Designing a minibinder for the RQC P-site tRNA stabilizing factor

The target is the RQC P-site tRNA stabilizing factor from the Terrabacteria group, possibly a single domain of it.

Target sequence: MRLDKFLKVSRIIKRRSVASEVCGNGRVKLNGKVARASAEVKAGDILEISFGSGVSRVRITKVQETVRKDDAAELYEVMDGENLRQAAGPKAAQTAAAQADRTDK

Starting binder sequence: SIDYNTVRLDLDGVTVVLRIEGGKAILNIIDEDDGEVEEVVVNMPIKEPKSLKELKKAVRAFMKQIKGKASLEVPLLADILLDYLEAQ

Predicted starting complex, target first:
């Protein structure tokens, strides 16, 4: 599947004009290499989308020509290196009991 | 004098406008092909910017506020706006 079509059907970039601009600016890498809008993508591929302040990484889990809006997020898995390195900070292991106690008052 | 609190970018077929006013940020994405307008409003603790430096800071704050809450398209557009401002 073409990269620009994948970005659209996955709803990562909903608008054709924006997808073309982002690819044309070299902001999208496919498996570590800058990719054109016409690049072929498949399941297992890694997309890196560059911001000036950082990078968002997604792994393509499956490729489908037609996808319902509610199912679009199933085509990829968001990868974030910061999340993998973060120690468990103050655990906000929220329980229903704690919130129910507040709500009951 | 007070600089504008607004940045606009014209892409091919899309106009993007970000305004910072009254403790909120308002992003409008105008699709010129079908006339569709998407609006994203975020409440922020930053008041109206009075300089280009303050406007850049406000755009960065907007990017942080919307991260993970919308498609990647929105923070990407904000980053493109920031690059434009940094070239000024």
């Amino acid at each position: 599947m073409r990269l620009d079509k994948f970005l659209k059907v996955s709803r990562i970039i909903k608008r054709r004009s924006v997808a073309s601009e982002v690819c044309g600016n070299g902001r999208v890498k496919l498996n570590g290499k800058v990719a054109r809008a016409s690049a072929e993508v498949k399941a297992g591929d890694i997309l890196e989308i560059s911001f000036g302040s950082g990078v968002s990484r997604v792994r393509i889990t499956k490729v489908q020509e037609t996808v319902r809006k509610d199912d679009a997020a199933e085509l990829y898995e968001v990868m974030d290196g910061e999340n993998l390195r973060q120690a468990a900070g103050p655990k906000a292991a929220q329980t229903a009991a704690a919130q129910a106690d507040r709500t009951d008052k | 004098s007070i600089d504008y609190n607004t940045v606009r970018l014209d892409l091919d077929g899309v106009t993007v406008v970000l305004r910072i006013e009254g403790g909120k940020a308002i992003l409008n994405i105008i699709d010129e092909d079908d006339g569709e307008v998407e609006e994203v409003v975020v409440n922020m603790p930053i008041k109206e910017p009075k300089s280009l430096k303050e406007l850049k800071k406000a755009v960065r704050a907007f990017m942080k506020q919307i991260k993970g809450k919308a498609s990647l398209e929105v923070p990407l557009l904000a980053d493109i706006l920031l690059d434009y401002l940094e070239a000024q």

All structures and binding effects described here are computed, not measured.

Round 1 applies Leu72Gln + Glu73Lys to the binder's second helix, and predicted binding is greatly reduced. In the starting design, Leu72 rests against target Ile12 and Ser56, while Glu73 forms a salt bridge with target Arg15 and hydrogen bonds to the target backbone. The variant cannot be placed reliably. A lysine facing an arginine could be repelled, and glutamine is a polar replacement for leucine, so either edit may contribute.

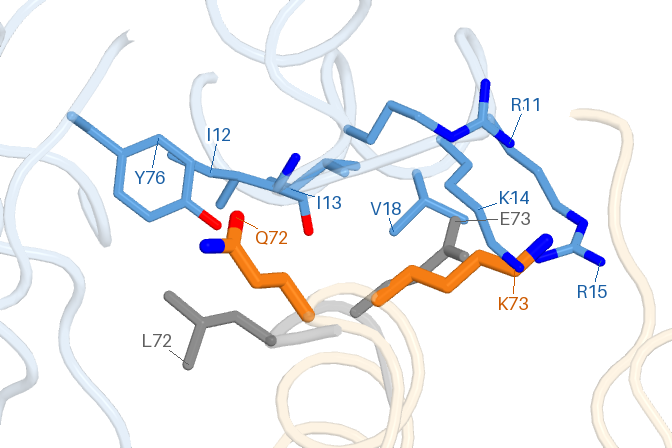
Leu72Gln + Glu73Lys overlaid on the earlier pose near target Ile12 and Arg15, with old side chains gray, new ones orange and target residues blue. These views use one predicted model apiece and draw its polar contacts as dashes; the text counts only contacts that most of the models share.

Round 2 tries Ile29Lys + Glu73Asp, which is computed to be strongly unfavorable. Binder Ile29, on the fourth strand, and Glu73 both originally contact target Arg15, and the variant has no dependable binding geometry. Lysine brings a like charge near that arginine, while aspartate keeps the negative charge but may be too short to replace glutamate.

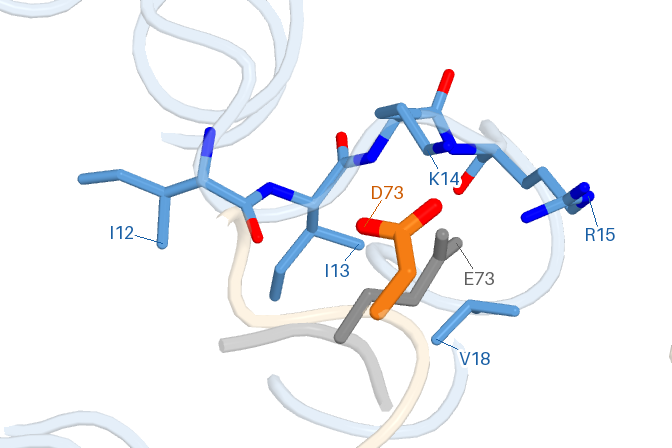
Glu73Asp overlaid on the earlier pose, beside target Lys14 and Arg15.

Round 3, Leu76Met + Asp83Asn, underperforms in silico. On the binder's second helix, Leu76 sits among target Ile13, Val22, Ile49 and Phe51, and Asp83 pairs with target Arg27. The new contacts are uncertain, but asparagine cannot form that salt bridge, and flexible methionine may fit the hydrophobic patch less snugly.

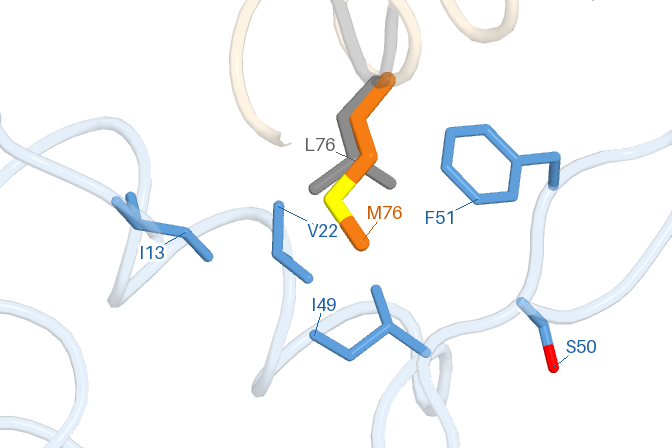
Leu76Met overlaid on the earlier pose, among target Ile13, Val22, Ile49 and Phe51.

In round 4, Asp31Trp + Ile80Gln makes the design far less likely to bind, by the model. Binder Asp31, on the fourth strand, only grazes target Arg15, and Ile80, on the second helix, only grazes target Arg27. These light contacts do not explain so large a loss, and the variant's placement is too uncertain to help.

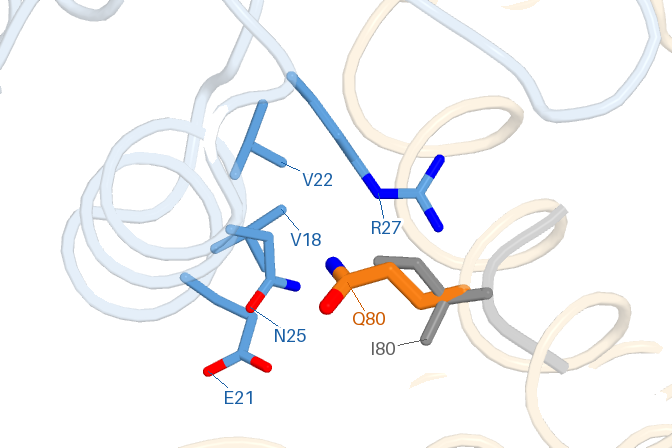
Ile80Gln overlaid on the earlier pose, near target Glu21, Val22 and Arg27.

Round 5 tests Leu72Val alone, and predicted binding is essentially unchanged. The binder shifts, so that position 72 leaves target Ile12 and Ser56 for Phe51, Asn83 and Leu84, and binder Glu73 loses its backbone hydrogen bond to target Ile12. The new contacts seem to offset those lost, and the edit is not kept.

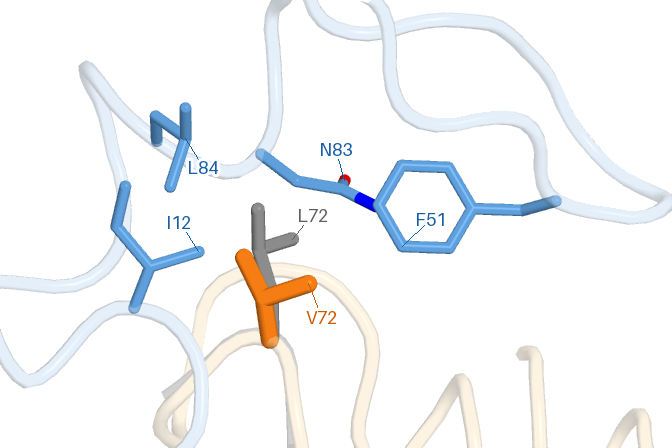
Leu72Val with the old binder overlaid on the new pose, near target Ile12, Phe51 and Leu84.

Round 6 introduces Leu72Phe + Leu76Pro, and predicted binding is reduced. Both binder leucines originally meet hydrophobic target side chains, and no reliable arrangement emerges without them. Proline could distort the helix and leave the patch around target Val22 and Ile49 underfilled, though the effect of the bulkier phenylalanine cannot be separated out.

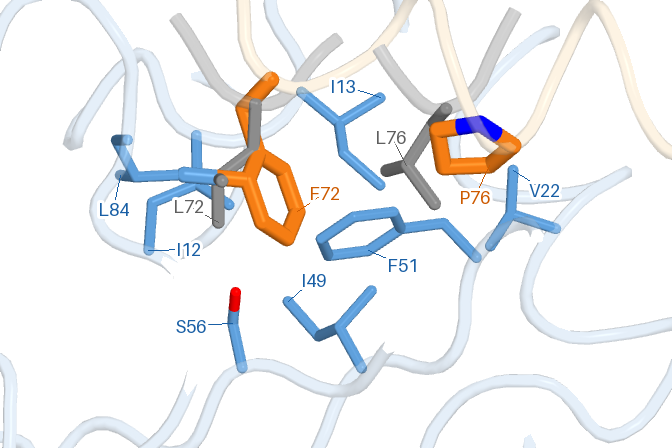
Leu72Phe + Leu76Pro near target Ile12, Val22, Ile49 and Phe51.

Round 7 makes the single edit Glu73Val, which underperforms badly in silico and leaves the binder's placement uncertain. Valine can neither pair with target Arg15 nor hydrogen bond to its backbone through a side chain, and it is less suited to a helix. Because the edit stands alone, it shows that the prediction depends heavily on this glutamate, which may also account for much of rounds 1 and 2.

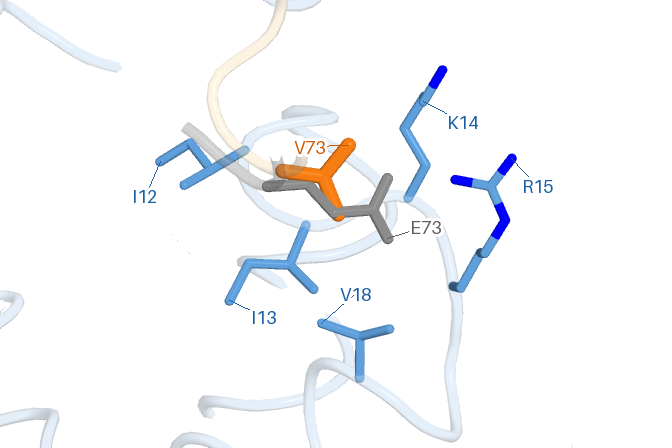
Glu73Val overlaid on the earlier pose, beside target Ile13, Lys14 and Arg15.

Round 8 tests Pro75Met, which outperforms the starting design in silico and becomes the best design so far. Both residues contact target Phe51 from the binder's second helix. The binder shifts, bringing its Leu72 against target Ile49 and Phe51, while its Glu73 gives up the backbone bond to target Ile12. The gain plausibly comes from fuller hydrophobic contact around Phe51, or from freeing the helix of a proline.

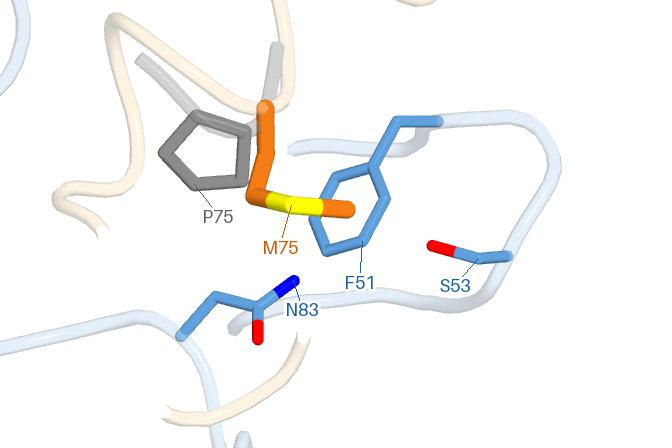
Pro75Met near target Phe51, Ser53 and Asn83.

Round 9 adds Asp12Asn + Ile80Leu. Predicted binding is improved, and both edits are carried forward. Binder position 12, in a loop, keeps its backbone hydrogen bond to target Ser17. Where Ile80 only brushed the target, Leu80 settles against target Glu21, and binder Ala70 gains a backbone hydrogen bond to target Asn83. Leucine's shape and preference for helices may help, but neither edit is tested alone.

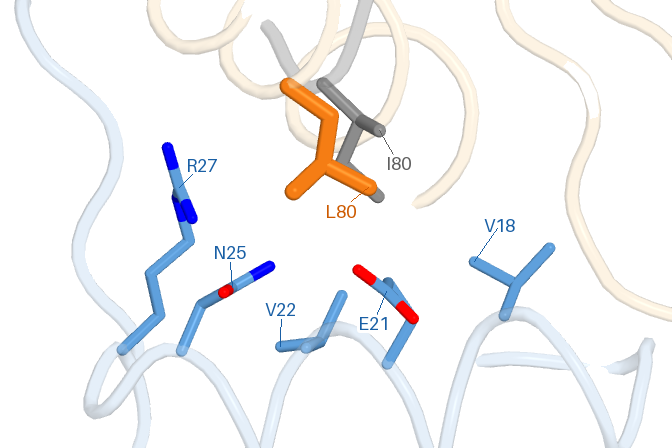
Ile80Leu near target Glu21, Val22, Asn25 and Arg27.

In round 10, Leu77Met + Asp79Ser is computed to be highly unfavorable against the best design so far. On the binder's second helix, methionine retains leucine's contact with target Val18. Serine stays against target Phe51, but trades the salt bridge to target Arg27 for a hydrogen bond and loses the bond to the target's Gly52 backbone. Either weaker polar contacts or a poorer fit of methionine could be responsible.

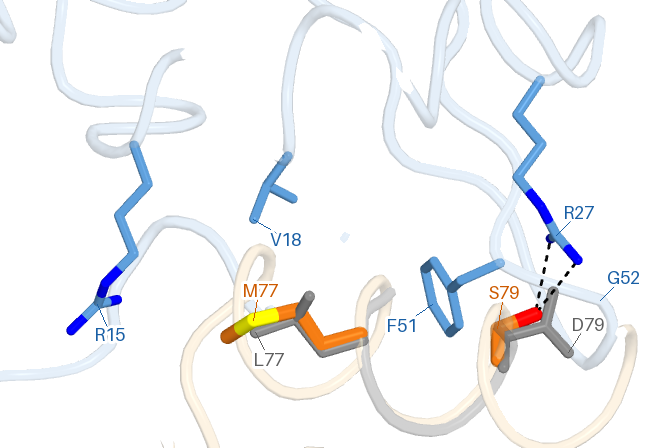
Leu77Met + Asp79Ser with the old binder overlaid on the new pose, near target Val18, Arg27 and Phe51.

Round 11 combines Val37Asp + Ala70His + Asp79Ala. The design is more likely to bind, by the model, and all three edits are kept. In the binder's loops, position 37 has no lasting target contact before or after, and position 70 keeps its backbone bond to target Asn83. Ala79 still meets target Phe51 but loses the polar links to Arg27 and Gly52. Meanwhile, binder Glu36 gains a backbone hydrogen bond to target Arg15, and Glu73 bonds to the backbone of target Lys14. The salt bridge at 79 is thus dispensable here, so its loss alone seems unlikely to explain round 10.

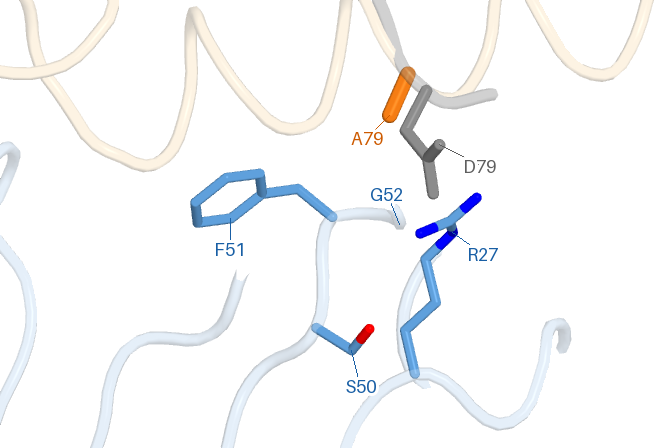
Asp79Ala near target Arg27, Phe51 and Gly52.

With His70Ala + Met75Gln in round 12, predicted binding is reduced. Binder position 70 loses its backbone bond to target Asn83, although alanine made that bond in an earlier design. Gln75 still reaches target Phe51, but its polar amide is probably a poorer partner for the aromatic ring than methionine. Neither edit is kept.

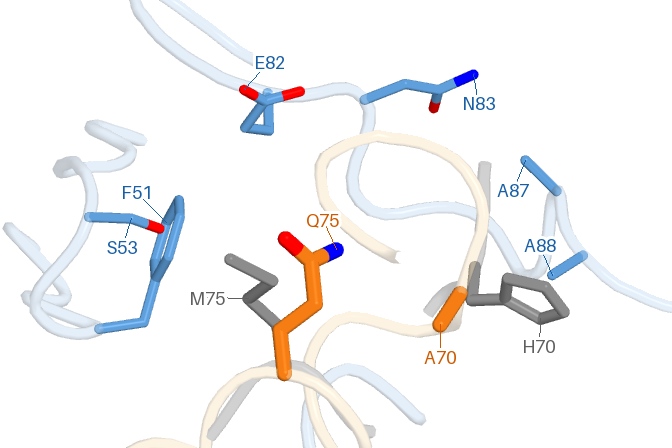
His70Ala + Met75Gln near target Phe51 and Asn83.

Round 13, Met75Leu + Leu77Ile, is computed to be favorable and becomes the best design so far. The two positions keep their target partners, Phe51 and Val18 respectively. Along the same helix, Glu73 gains contact with target Lys14, Leu80 reaches target Val22, and Asp83 hydrogen bonds to target Asn25. Together, the branched side chains may seat the helix more closely, illustrating how conservative edits can act through their neighbors.

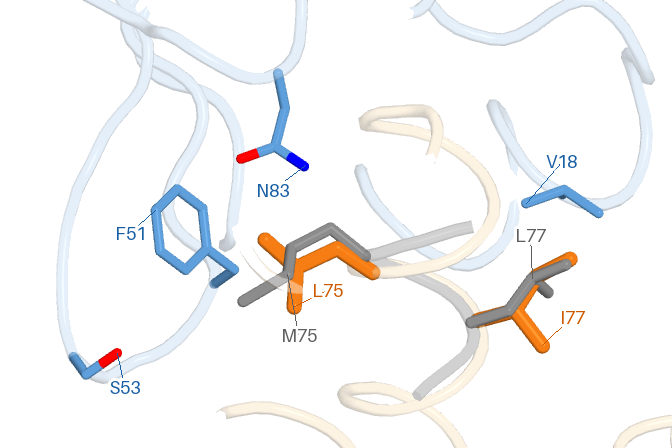
Met75Leu + Leu77Ile near target Val18 and Phe51.

Round 14 tries Asn12Lys + Asp34Gly + Lys67Arg, all in binder loops, and predicted binding stays about level. Position 12 goes from a faint contact with target Ser17 to a backbone hydrogen bond, glycine removes a salt bridge to target Lys8, and arginine lies against target Phe51 as lysine did. These changes may be minor or may cancel, and none is carried forward.

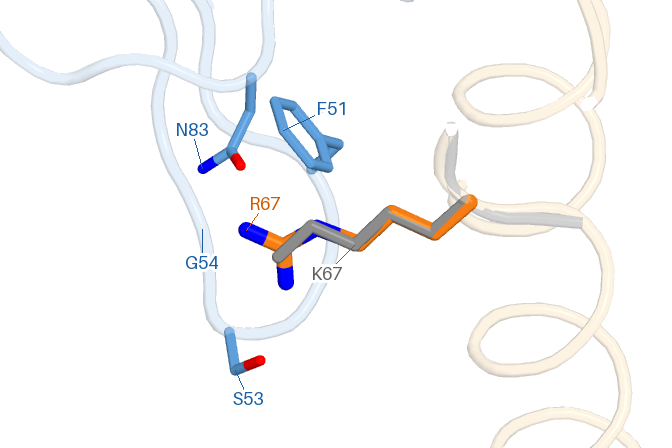
Lys67Arg with the old binder overlaid on the new pose, near target Phe51 and Ser53.

In round 15, Glu73Tyr + Leu75Pro + Leu80Val leaves the design much less likely to bind, by the model. Tyrosine lies against target Ile13, Lys14 and Val18 but lacks glutamate's salt bridge and hydrogen bonds. Target Arg15 loses binder Ile29 and Glu36 and pairs with binder Asp33 instead. Pro75 still meets target Phe51, while Val80 keeps target Glu21 but loses Val22 and Asn25. Losing Glu73 is a likely cause, given round 7, though the other edits may add to it.

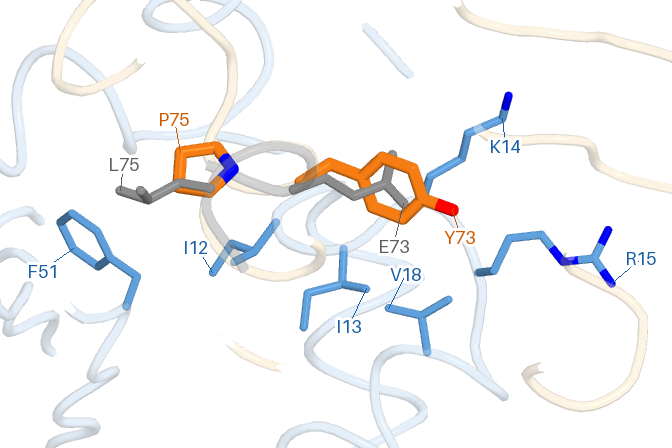
Glu73Tyr + Leu75Pro with the old binder overlaid on the new pose, near target Lys14, Arg15 and Phe51.

Round 16 tests Leu11Tyr + Leu72Val, and predicted binding is sharply reduced. On the binder's second strand, tyrosine keeps contact with target Glu21 and adds a backbone bond to Ser17, but loses Val18. Val72 retains target Phe51 and Leu84 while losing Ile49 and Asn83, and several binder loop contacts disappear. The neutral result of round 5 casts suspicion on the tyrosine, but Leu72 has since gained new partners, so shortening it may now cost more.

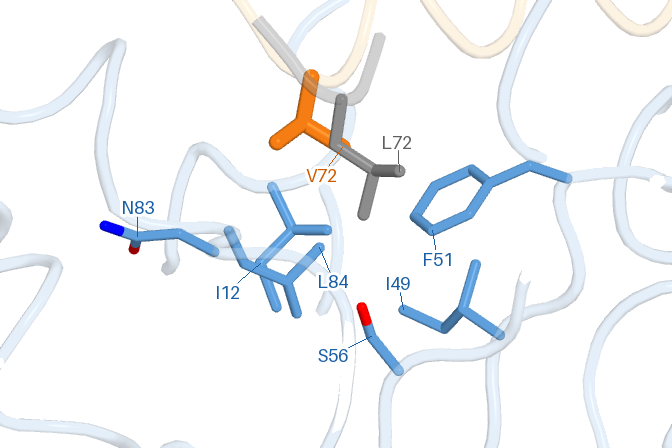
Leu72Val near target Ile49, Phe51, Asn83 and Leu84.

Round 17 applies Asn12Ser + Ala79Glu + Leu80Val, which underperforms the best design so far in silico. Ser12 makes a backbone bond to target Ser17, and Glu79 restores the links to target Arg27 and Gly52. However, Val80 no longer reaches target Asn25, and binder Leu76 loses target Phe51. The added polar contacts apparently do not make up for the looser fit.

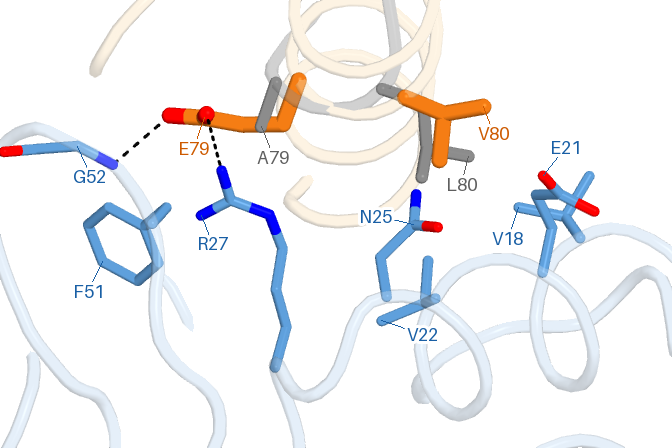
Ala79Glu + Leu80Val near target Asn25, Arg27, Phe51 and Gly52.

The best design overall comes from round 13, and its predicted binding is greatly improved over the start. It carries Asp12Asn + Val37Asp + Ala70His + Pro75Leu + Leu77Ile + Asp79Ala + Ile80Leu.

Final binder sequence: SIDYNTVRLDLNGVTVVLRIEGGKAILNIIDEDDGEDEEVVVNMPIKEPKSLKELKKAVRAFMKQIKGKHSLEVLLIAALLLDYLEAQ

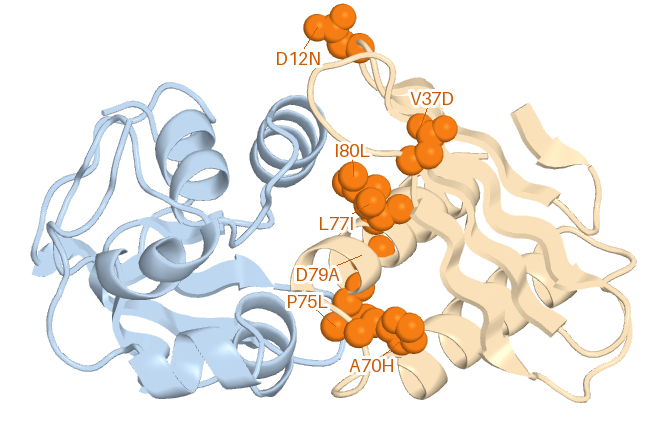
The whole final complex, with the target pale blue, the binder pale orange and side chains that differ from the start as orange spheres.

The predictions favor a binder whose second helix presents a hydrophobic face to this target. Leucines at 72, 75 and 76 gather around target Phe51, with Leu76 also reaching Ile13, Val22 and Ile49. Binder Ile77 covers target Val18, as does Leu11 from the second strand, and Leu80 spans target Glu21, Val22 and Asn25.

The clearest polar preference is for glutamate at binder position 73, which engages target Arg15 and the adjoining backbone. Every variant that replaces it is computed to be far worse. Binder Asp31, Asp34 and Glu38 add negative charge near target Lys8, Lys14 and Arg15, and binder Asp83 pairs with target Arg27, while alanine suffices at 79.

The predictions argue against proline at binder position 75. With less certainty, because the edits come in combinations, they also disfavor lysine at 29, bulky aromatics at 11 or 31, glutamine on the hydrophobic face, valine at 80, methionine at 77, and methionine or proline at 76.